Side-chain replacements in a minibinder against a homolog of glutathione-dependent formaldehyde-activating enzyme

The target is a homolog of glutathione-dependent formaldehyde-activating enzyme.

Target sequence: MNDAMTLRGSCLCGAVTLSVEAERQNVAACHCQMCRTWGGGPLLAMESVGRVTLEGEDQVSIYASSDWAERGFCRHCGTHLFYRLRTGEHYAVPVGLVDSGEAWTFDSQIFIDEKPGWYHFGNATKDLTGQQVFEAFQAGEE

Starting binder sequence: SPAAKRRRKRLYLKLARRAIRKAKRVLEKVKKDDPEAAAKLRLAIEILEKAKASPGVPTDQRMFAVMQFMFIAKRLGRRHEERMAAAQ

Predicted structure:
């Protein structure tokens, strides 16, 4: 069986539909302050490795959250649709947005050094500080 | 510590330079045949040059973004190569 798949989701009001090509259904929690400010908790998301396609893109509001990245949300209902680099091509998509059943594996937590002390996931995950995320990426590129 | 901050800044600059070099190499490969990818790579280079020029110790999020731009450049290069192979 081919591991590649297309996952779909809609904002709460239905004005925007998002499709994501994925090879694996892995979830990472991001504990950075910006994610916690945006969503009220850690961002539980999949990283896009391929195409992200939007239907109703004219209904998406974009907030430039940094010099390098932006966040998209539905202008009607406020549903958070993605974080992406300003170039596109790299998206973090809230896992609850896409219809996929129970096939997800929660296997990593990033920016663990920014995580507040008052919550903890019970899952066995690979936990990385922001520095360690960088070091792991660099090792994979070498 | 102050030594750790200096080491962090040096590493950041090294990686930003490497990411820029990668993006420029891929841009040269794709600019003739894939104007959309070329535009994305030019923007990535602009963002990375600004990141390299930023004063102070980079945040972990900024360092992570540099890595993500390098990944984008590699993916666009691979996608271009696949397109060229499929066109034969």
């Amino acid at each position: 069986m081919n591991d590649a798949m297309t996952l779909r989701g809609s904002c709460l009001c239905g004005a925007v539909t998002l499709s994501v090509e994925a090879e694996r259904q892995n979830v990472a929690a991001c504990h950075c302050q910006m994610c916690r400010t945006w969503g009220g908790g850690p961002l539980l998301a999949m990283e896009s490795v391929g195409r992200v396609t939007l239907e109703g893109e004219d209904q998406v509001s974009i907030y430039a959250s940094s010099d390098w990245a932006e966040r998209g949300f539905c202008r009607h209902c406020g549903t958070h649709l993605f974080y992406r680099l300003r170039t596109g091509e790299h998206y973090a998509v809230p896992v609850g947005l896409v219809d996929s059943g129970e096939a997800w594996t929660f296997d990593s937590q990033i920016f663990i050094d920014e995580k507040p002390g008052w919550y903890h996931f019970g899952n066995a995950t690979k936990d990385l500080t922001g520095q360690q995320v960088f070091e792991a990426f660099q090792a994979g590129e070498e | 510590s102050p030594a750790a901050k200096r080491r962090r800044k040096r590493l950041y600059l090294k990686l930003a330079r490497r990411a820029i070099r990668k993006a420029k190499r891929v841009l040269e490969k794709v600019k003739k045949d894939d104007p959309e990818a070329a535009a994305k790579l030019r923007l990535a280079i602009e963002i990375l040059e600004k990141a390299k020029a930023s004063p102070g110790v980079p945040t972990d999020q900024r360092m992570f973004a540099v890595m993500q731009f390098m990944f984008i450049a590699k993916r666009l290069g691979r996608r271009h190569e696949e397109r060229m192979a499929a066109a034969q």

All structures and binding outcomes described here come from computation, and none has been measured.

(1) The first variant makes I47K+M67F in the starting design, the initial incumbent. Binder Ile47 rests against target Trp68 and Arg86, and binder Met67 against target Phe134 and Phe137. The pair is predicted to weaken binding greatly. No reliable pose emerges, so either the new charge or the bulkier ring could be responsible.

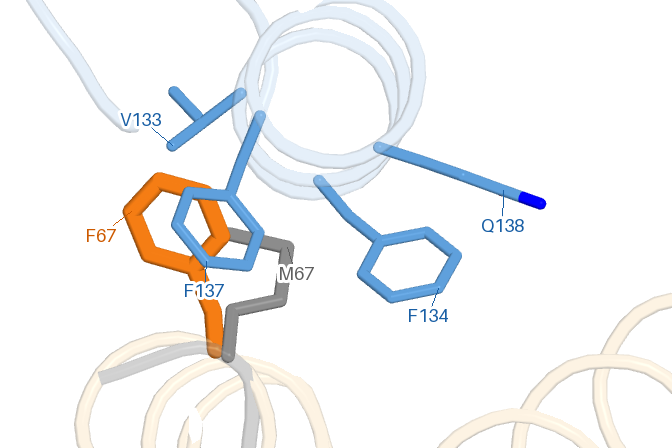
M67F overlaid on the earlier design's pose, with the old side chain gray, the new one orange, and target Val133, Phe134, Phe137 and Gln138 blue. Throughout, dashed lines are the polar contacts of just the one model drawn; the text counts only contacts that most of the models share.

(2) K40L replaces a lysine that forms a salt bridge with target Glu89. Computed binding goes down. Leucine touches target Thr87 and Glu89 but cannot pair with the carboxylate, which probably accounts for the loss.

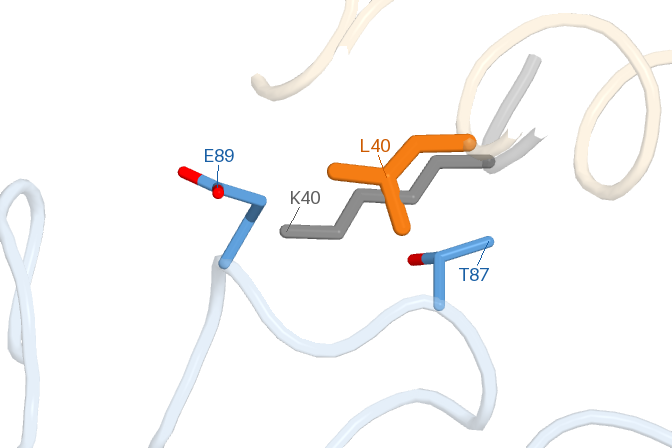
K40L beside target Thr87 and Glu89.

(3) K40H+F69S changes the same lysine and binder Phe69, which lies against target Trp68, Leu85 and Thr87. The variant is expected to reduce affinity sharply. Its placement is uncertain, but giving up both a dependable positive charge and a large hydrophobic surface is a plausible cause.

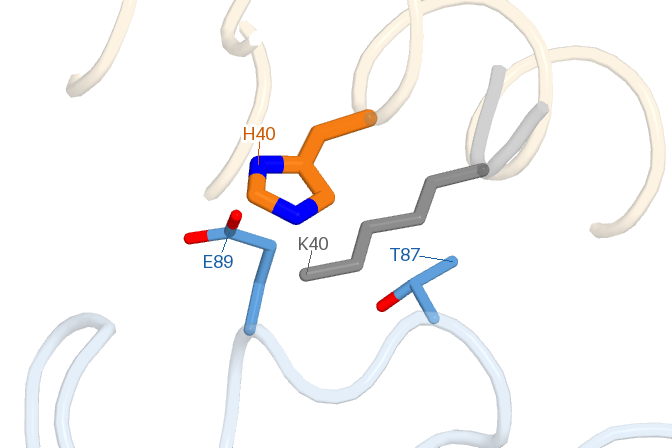
K40H with target Thr87 and Glu89.

(4) L11I+M63F alters two binder residues that contact target Phe134. The pair is predicted to be harmless, though no better, and is not kept. Both new side chains still reach Phe134, suggesting that this patch accepts several hydrophobic shapes.

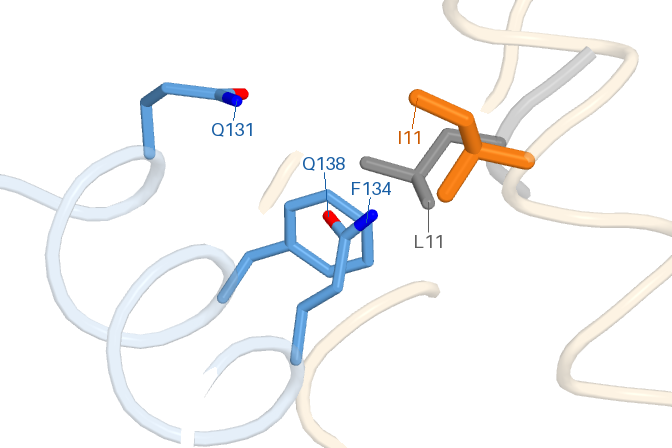
L11I near target Gln131, Phe134 and Gln138.

(5) K40Y+I72H replaces the salt-bridging lysine and binder Ile72, which touches target Leu85, Glu89 and His90. Computed binding falls steeply. The tyrosine meets only target Thr87 and the histidine only Glu89, while binder Gln68 gains a hydrogen bond to target Tyr83. The missing ion pair, a poorly fitting histidine or both may be to blame.

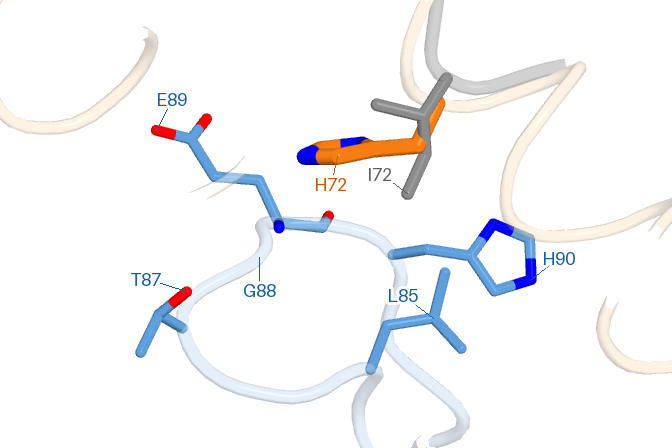
I72H beside target Leu85, Thr87, Gly88, Glu89 and His90.

(6) K40R+K74E changes the lysines paired with target Glu89 and Glu141, respectively. This is expected to hurt badly. The complex cannot be modelled with confidence. Arginine preserves the charge, so repulsion between binder Glu74 and target Glu141 is the likelier cause, although neither replacement is tested alone.

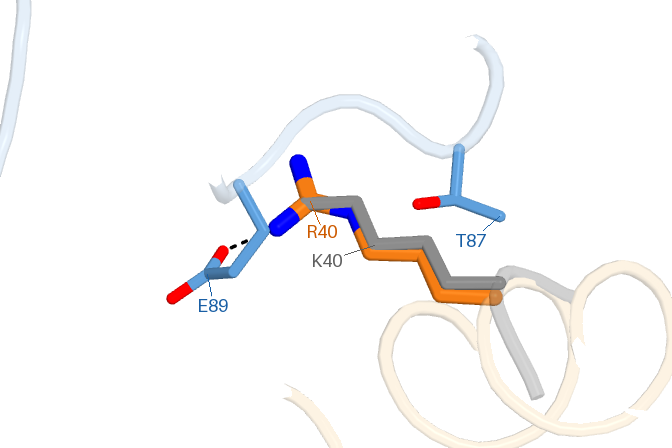
K40R near target Thr87 and Glu89.

(7) I72V shortens the isoleucine lying against target Leu85, Glu89 and His90. It is predicted to strengthen binding greatly, and the variant becomes the incumbent. Valine retains only the Glu89 contact. Binder Gln68 switches its hydrogen bond from target His90 to Tyr83, and binder Phe64 reaches target Ile110. The Tyr83 bond also appears in variant 5, so it does not guarantee a gain. The smaller side chain may instead relieve crowding and let the binder's third helix settle.

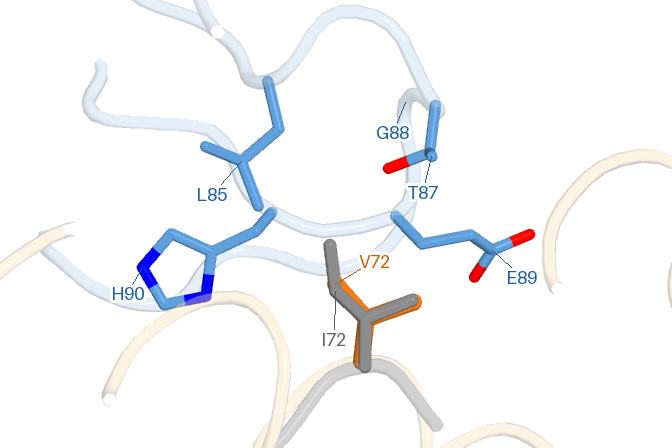
I72V with target Leu85, Thr87, Gly88, Glu89 and His90.

(8) M63L, made with Val72 in place, replaces a methionine touching target Phe134. Computed binding is essentially unchanged, and the incumbent stays. Leucine keeps that contact, as phenylalanine does in variant 4, so hydrophobic character seems sufficient here.

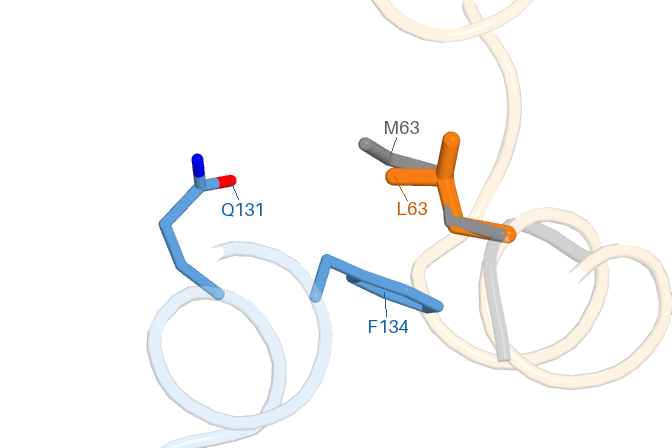
M63L beside target Gln131 and Phe134.

(9) A65F+Q68Y replaces an alanine facing target Trp68 and the glutamine that hydrogen-bonds to target Tyr83 while touching Leu85 and His90. The combination is predicted to be very harmful. The phenylalanine contacts target Trp68, Tyr83 and Leu85, and the tyrosine keeps the glutamine's packing without its hydrogen bond. Two added rings may overfill the middle of the interface.

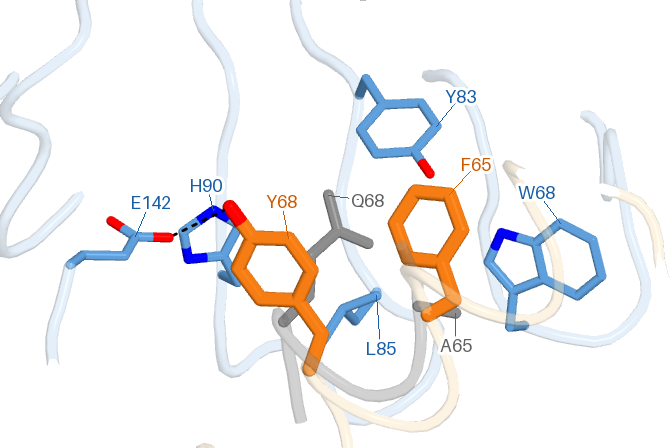
A65F+Q68Y among target Trp68, Tyr83, Leu85 and His90.

(10) V66L+R79D changes a valine with no persistent target contact and an arginine that pairs with target Glu89 near target Arg51. The variant is expected to reduce affinity. Leucine only grazes target Phe134, and aspartate finds no lasting partner, even in Arg51. Losing the salt bridge is the probable cost.

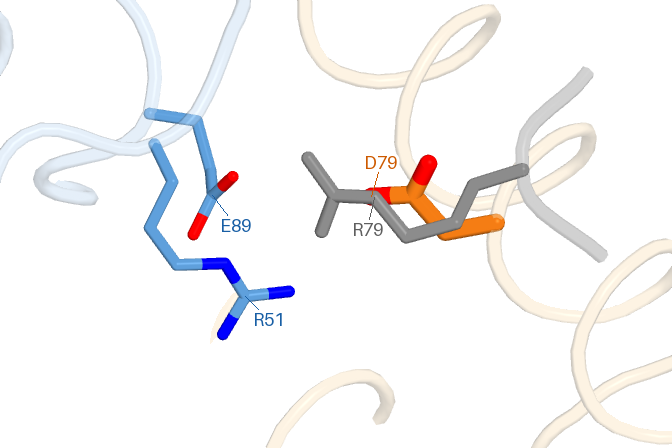
R79D with target Arg51 and Glu89.

(11) V72H+K74Y replaces the valine against target Glu89 and the lysine paired with target Glu141. Computed binding drops by a large margin. Histidine still touches Glu89, but tyrosine makes no stable contact, and binder Leu43 and Ile47 lose touch with target Arg86. Renewed crowding at position 72 and the broken salt bridge could both contribute.

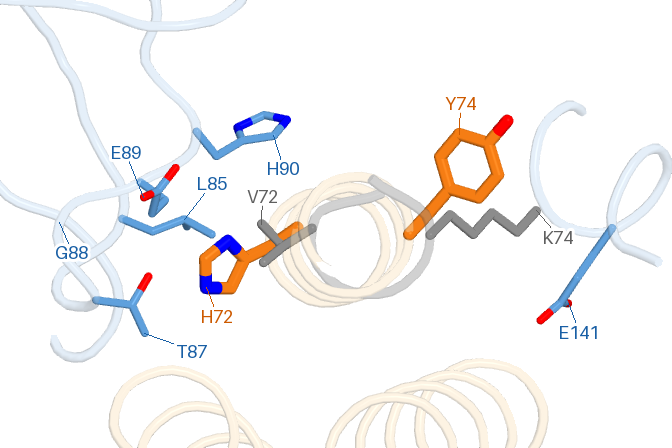
V72H+K74Y with target Leu85, Glu89, His90 and Glu141.

(12) L15G+R62Q alters a first-helix leucine touching target Phe134 and Gln138, and a third-helix arginine lying on target Trp68. The pair is expected to enhance affinity, and both replacements join the incumbent. Glycine hardly reaches the leucine's partners, while glutamine stays on Trp68. Binder Arg8 now packs against target Gln131, and binder Leu11 shifts from target Gln138 to Glu135. The first helix may sit better, but the credit cannot be divided between the replacements.

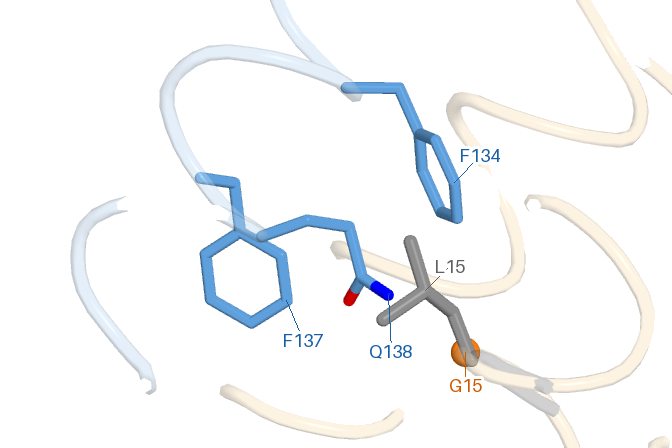
L15G near target Phe134, Phe137 and Gln138.

(13) Q61F+K74Y changes a glutamine that touches target Phe111 and hydrogen-bonds to Glu114, along with the lysine paired with target Glu141. Binding is predicted to weaken. Phenylalanine turns toward target Cys32, Met34 and Trp68, and tyrosine leans on Glu141. This packing apparently fails to repay the lost polar interactions.

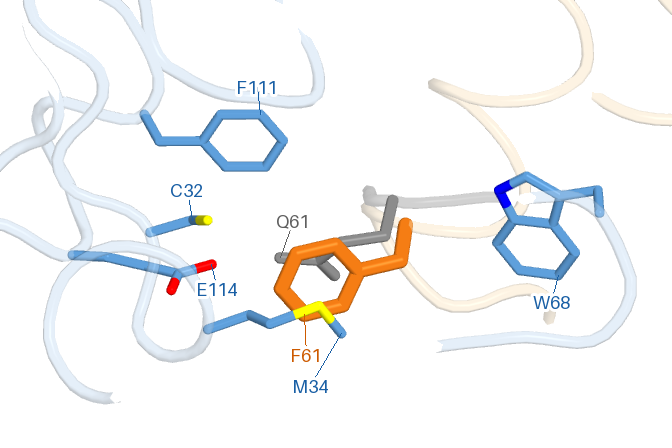
Q61F among target Cys32, Met34, Trp68, Phe111 and Glu114.

(14) R75H+R79A replaces two arginines. Binder Arg75 hydrogen-bonds to the backbone of target Ser48 and Glu89 and touches Gly50, while binder Arg79 pairs with Glu89. The change is expected to hurt. Histidine rests on target Val49 and Gly50 without those hydrogen bonds, and alanine has no regular partner. These target loops seem to prefer long, positively charged donors.

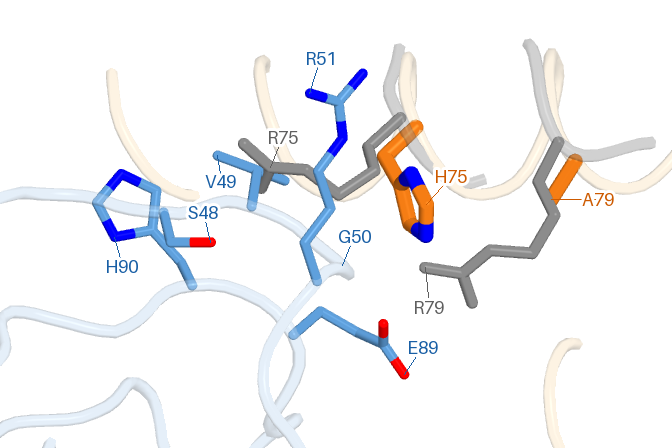
R75H+R79A with target Ser48, Val49, Gly50, Arg51, Glu89 and His90.

(15) F64M+F71M exchanges two rings, the first against target Ile110, Phe111 and Val133, the second against target His90 and Phe137. Computed binding goes up, and both replacements are carried forward. Binder Met64 contacts target Phe111, Gly130 and Val133, while Met71 keeps its predecessor's partners. Binder Asp60 gains hydrogen bonds to the backbone of target Gly130 and Gln131. Flexible hydrophobic chains may permit a closer fit, though neither is tested separately.

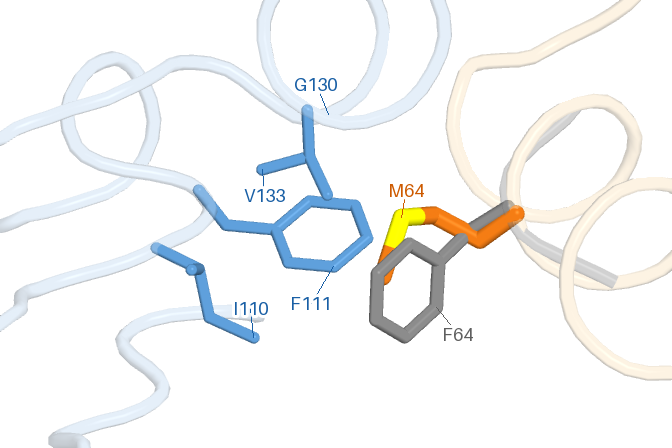
F64M among target Ile110, Phe111, Gly130 and Val133.

(16) K14R+M71L replaces a lysine paired with target Glu142 and the methionine against target His90 and Phe137. Predicted affinity stays about level, and the incumbent is retained. Arginine only brushes Glu142, and leucine keeps Phe137 alone. The lost contacts may matter little, unless the two effects offset each other.

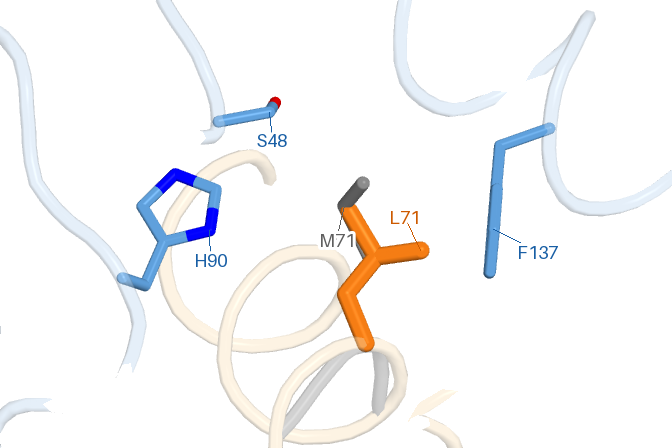
M71L near target Ser48, His90 and Phe137.

The best design overall is variant 15, which carries L15G+R62Q+F64M+F71M+I72V and is predicted to bind far more strongly than the start.

Final binder sequence: SPAAKRRRKRLYLKGARRAIRKAKRVLEKVKKDDPEAAAKLRLAIEILEKAKASPGVPTDQQMMAVMQFMMVAKRLGRRHEERMAAAQ

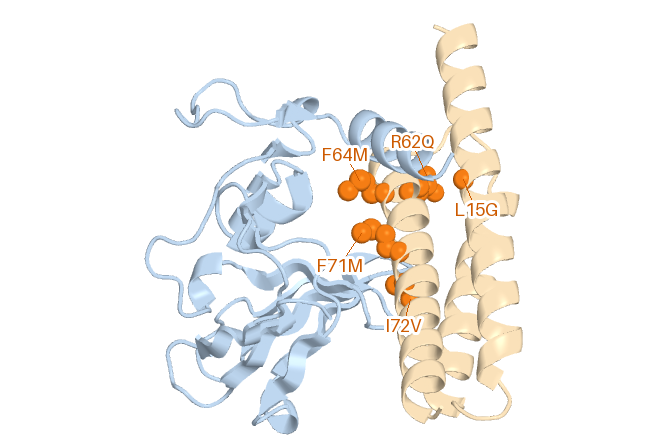
The final complex, with the target pale blue, the binder pale orange and side chains that differ from the start as orange spheres.

The predictions favor an interface carried mainly by the binder's third helix, with moderately sized side chains at its center. The clearest preference, isolated by a single replacement, is for valine over isoleucine at position 72, beside target Glu89. Methionines at binder positions 64 and 71 are favored as a pair, as are Gly15 and Gln62, while position 63 tolerates several hydrophobic residues. The best design also retains a small Ala65, a hydrogen-bonding Gln68 and an aromatic Phe69 against the target surface around Trp68, Tyr83 and Leu85, with binder Ile47 and Met67 adding hydrophobic packing.

Around this core, the predictions favor positive side chains at binder positions 40, 75 and 79 near target Glu89, a lysine at 74 facing target Glu141, and a glutamine at 61 facing target Glu114. They disfavor removing or reversing those charges, placing histidine at 72, and adding rings at 65 and 68 together. Most of these preferences rest on paired replacements, so they are firmer for the combinations than for individual residues.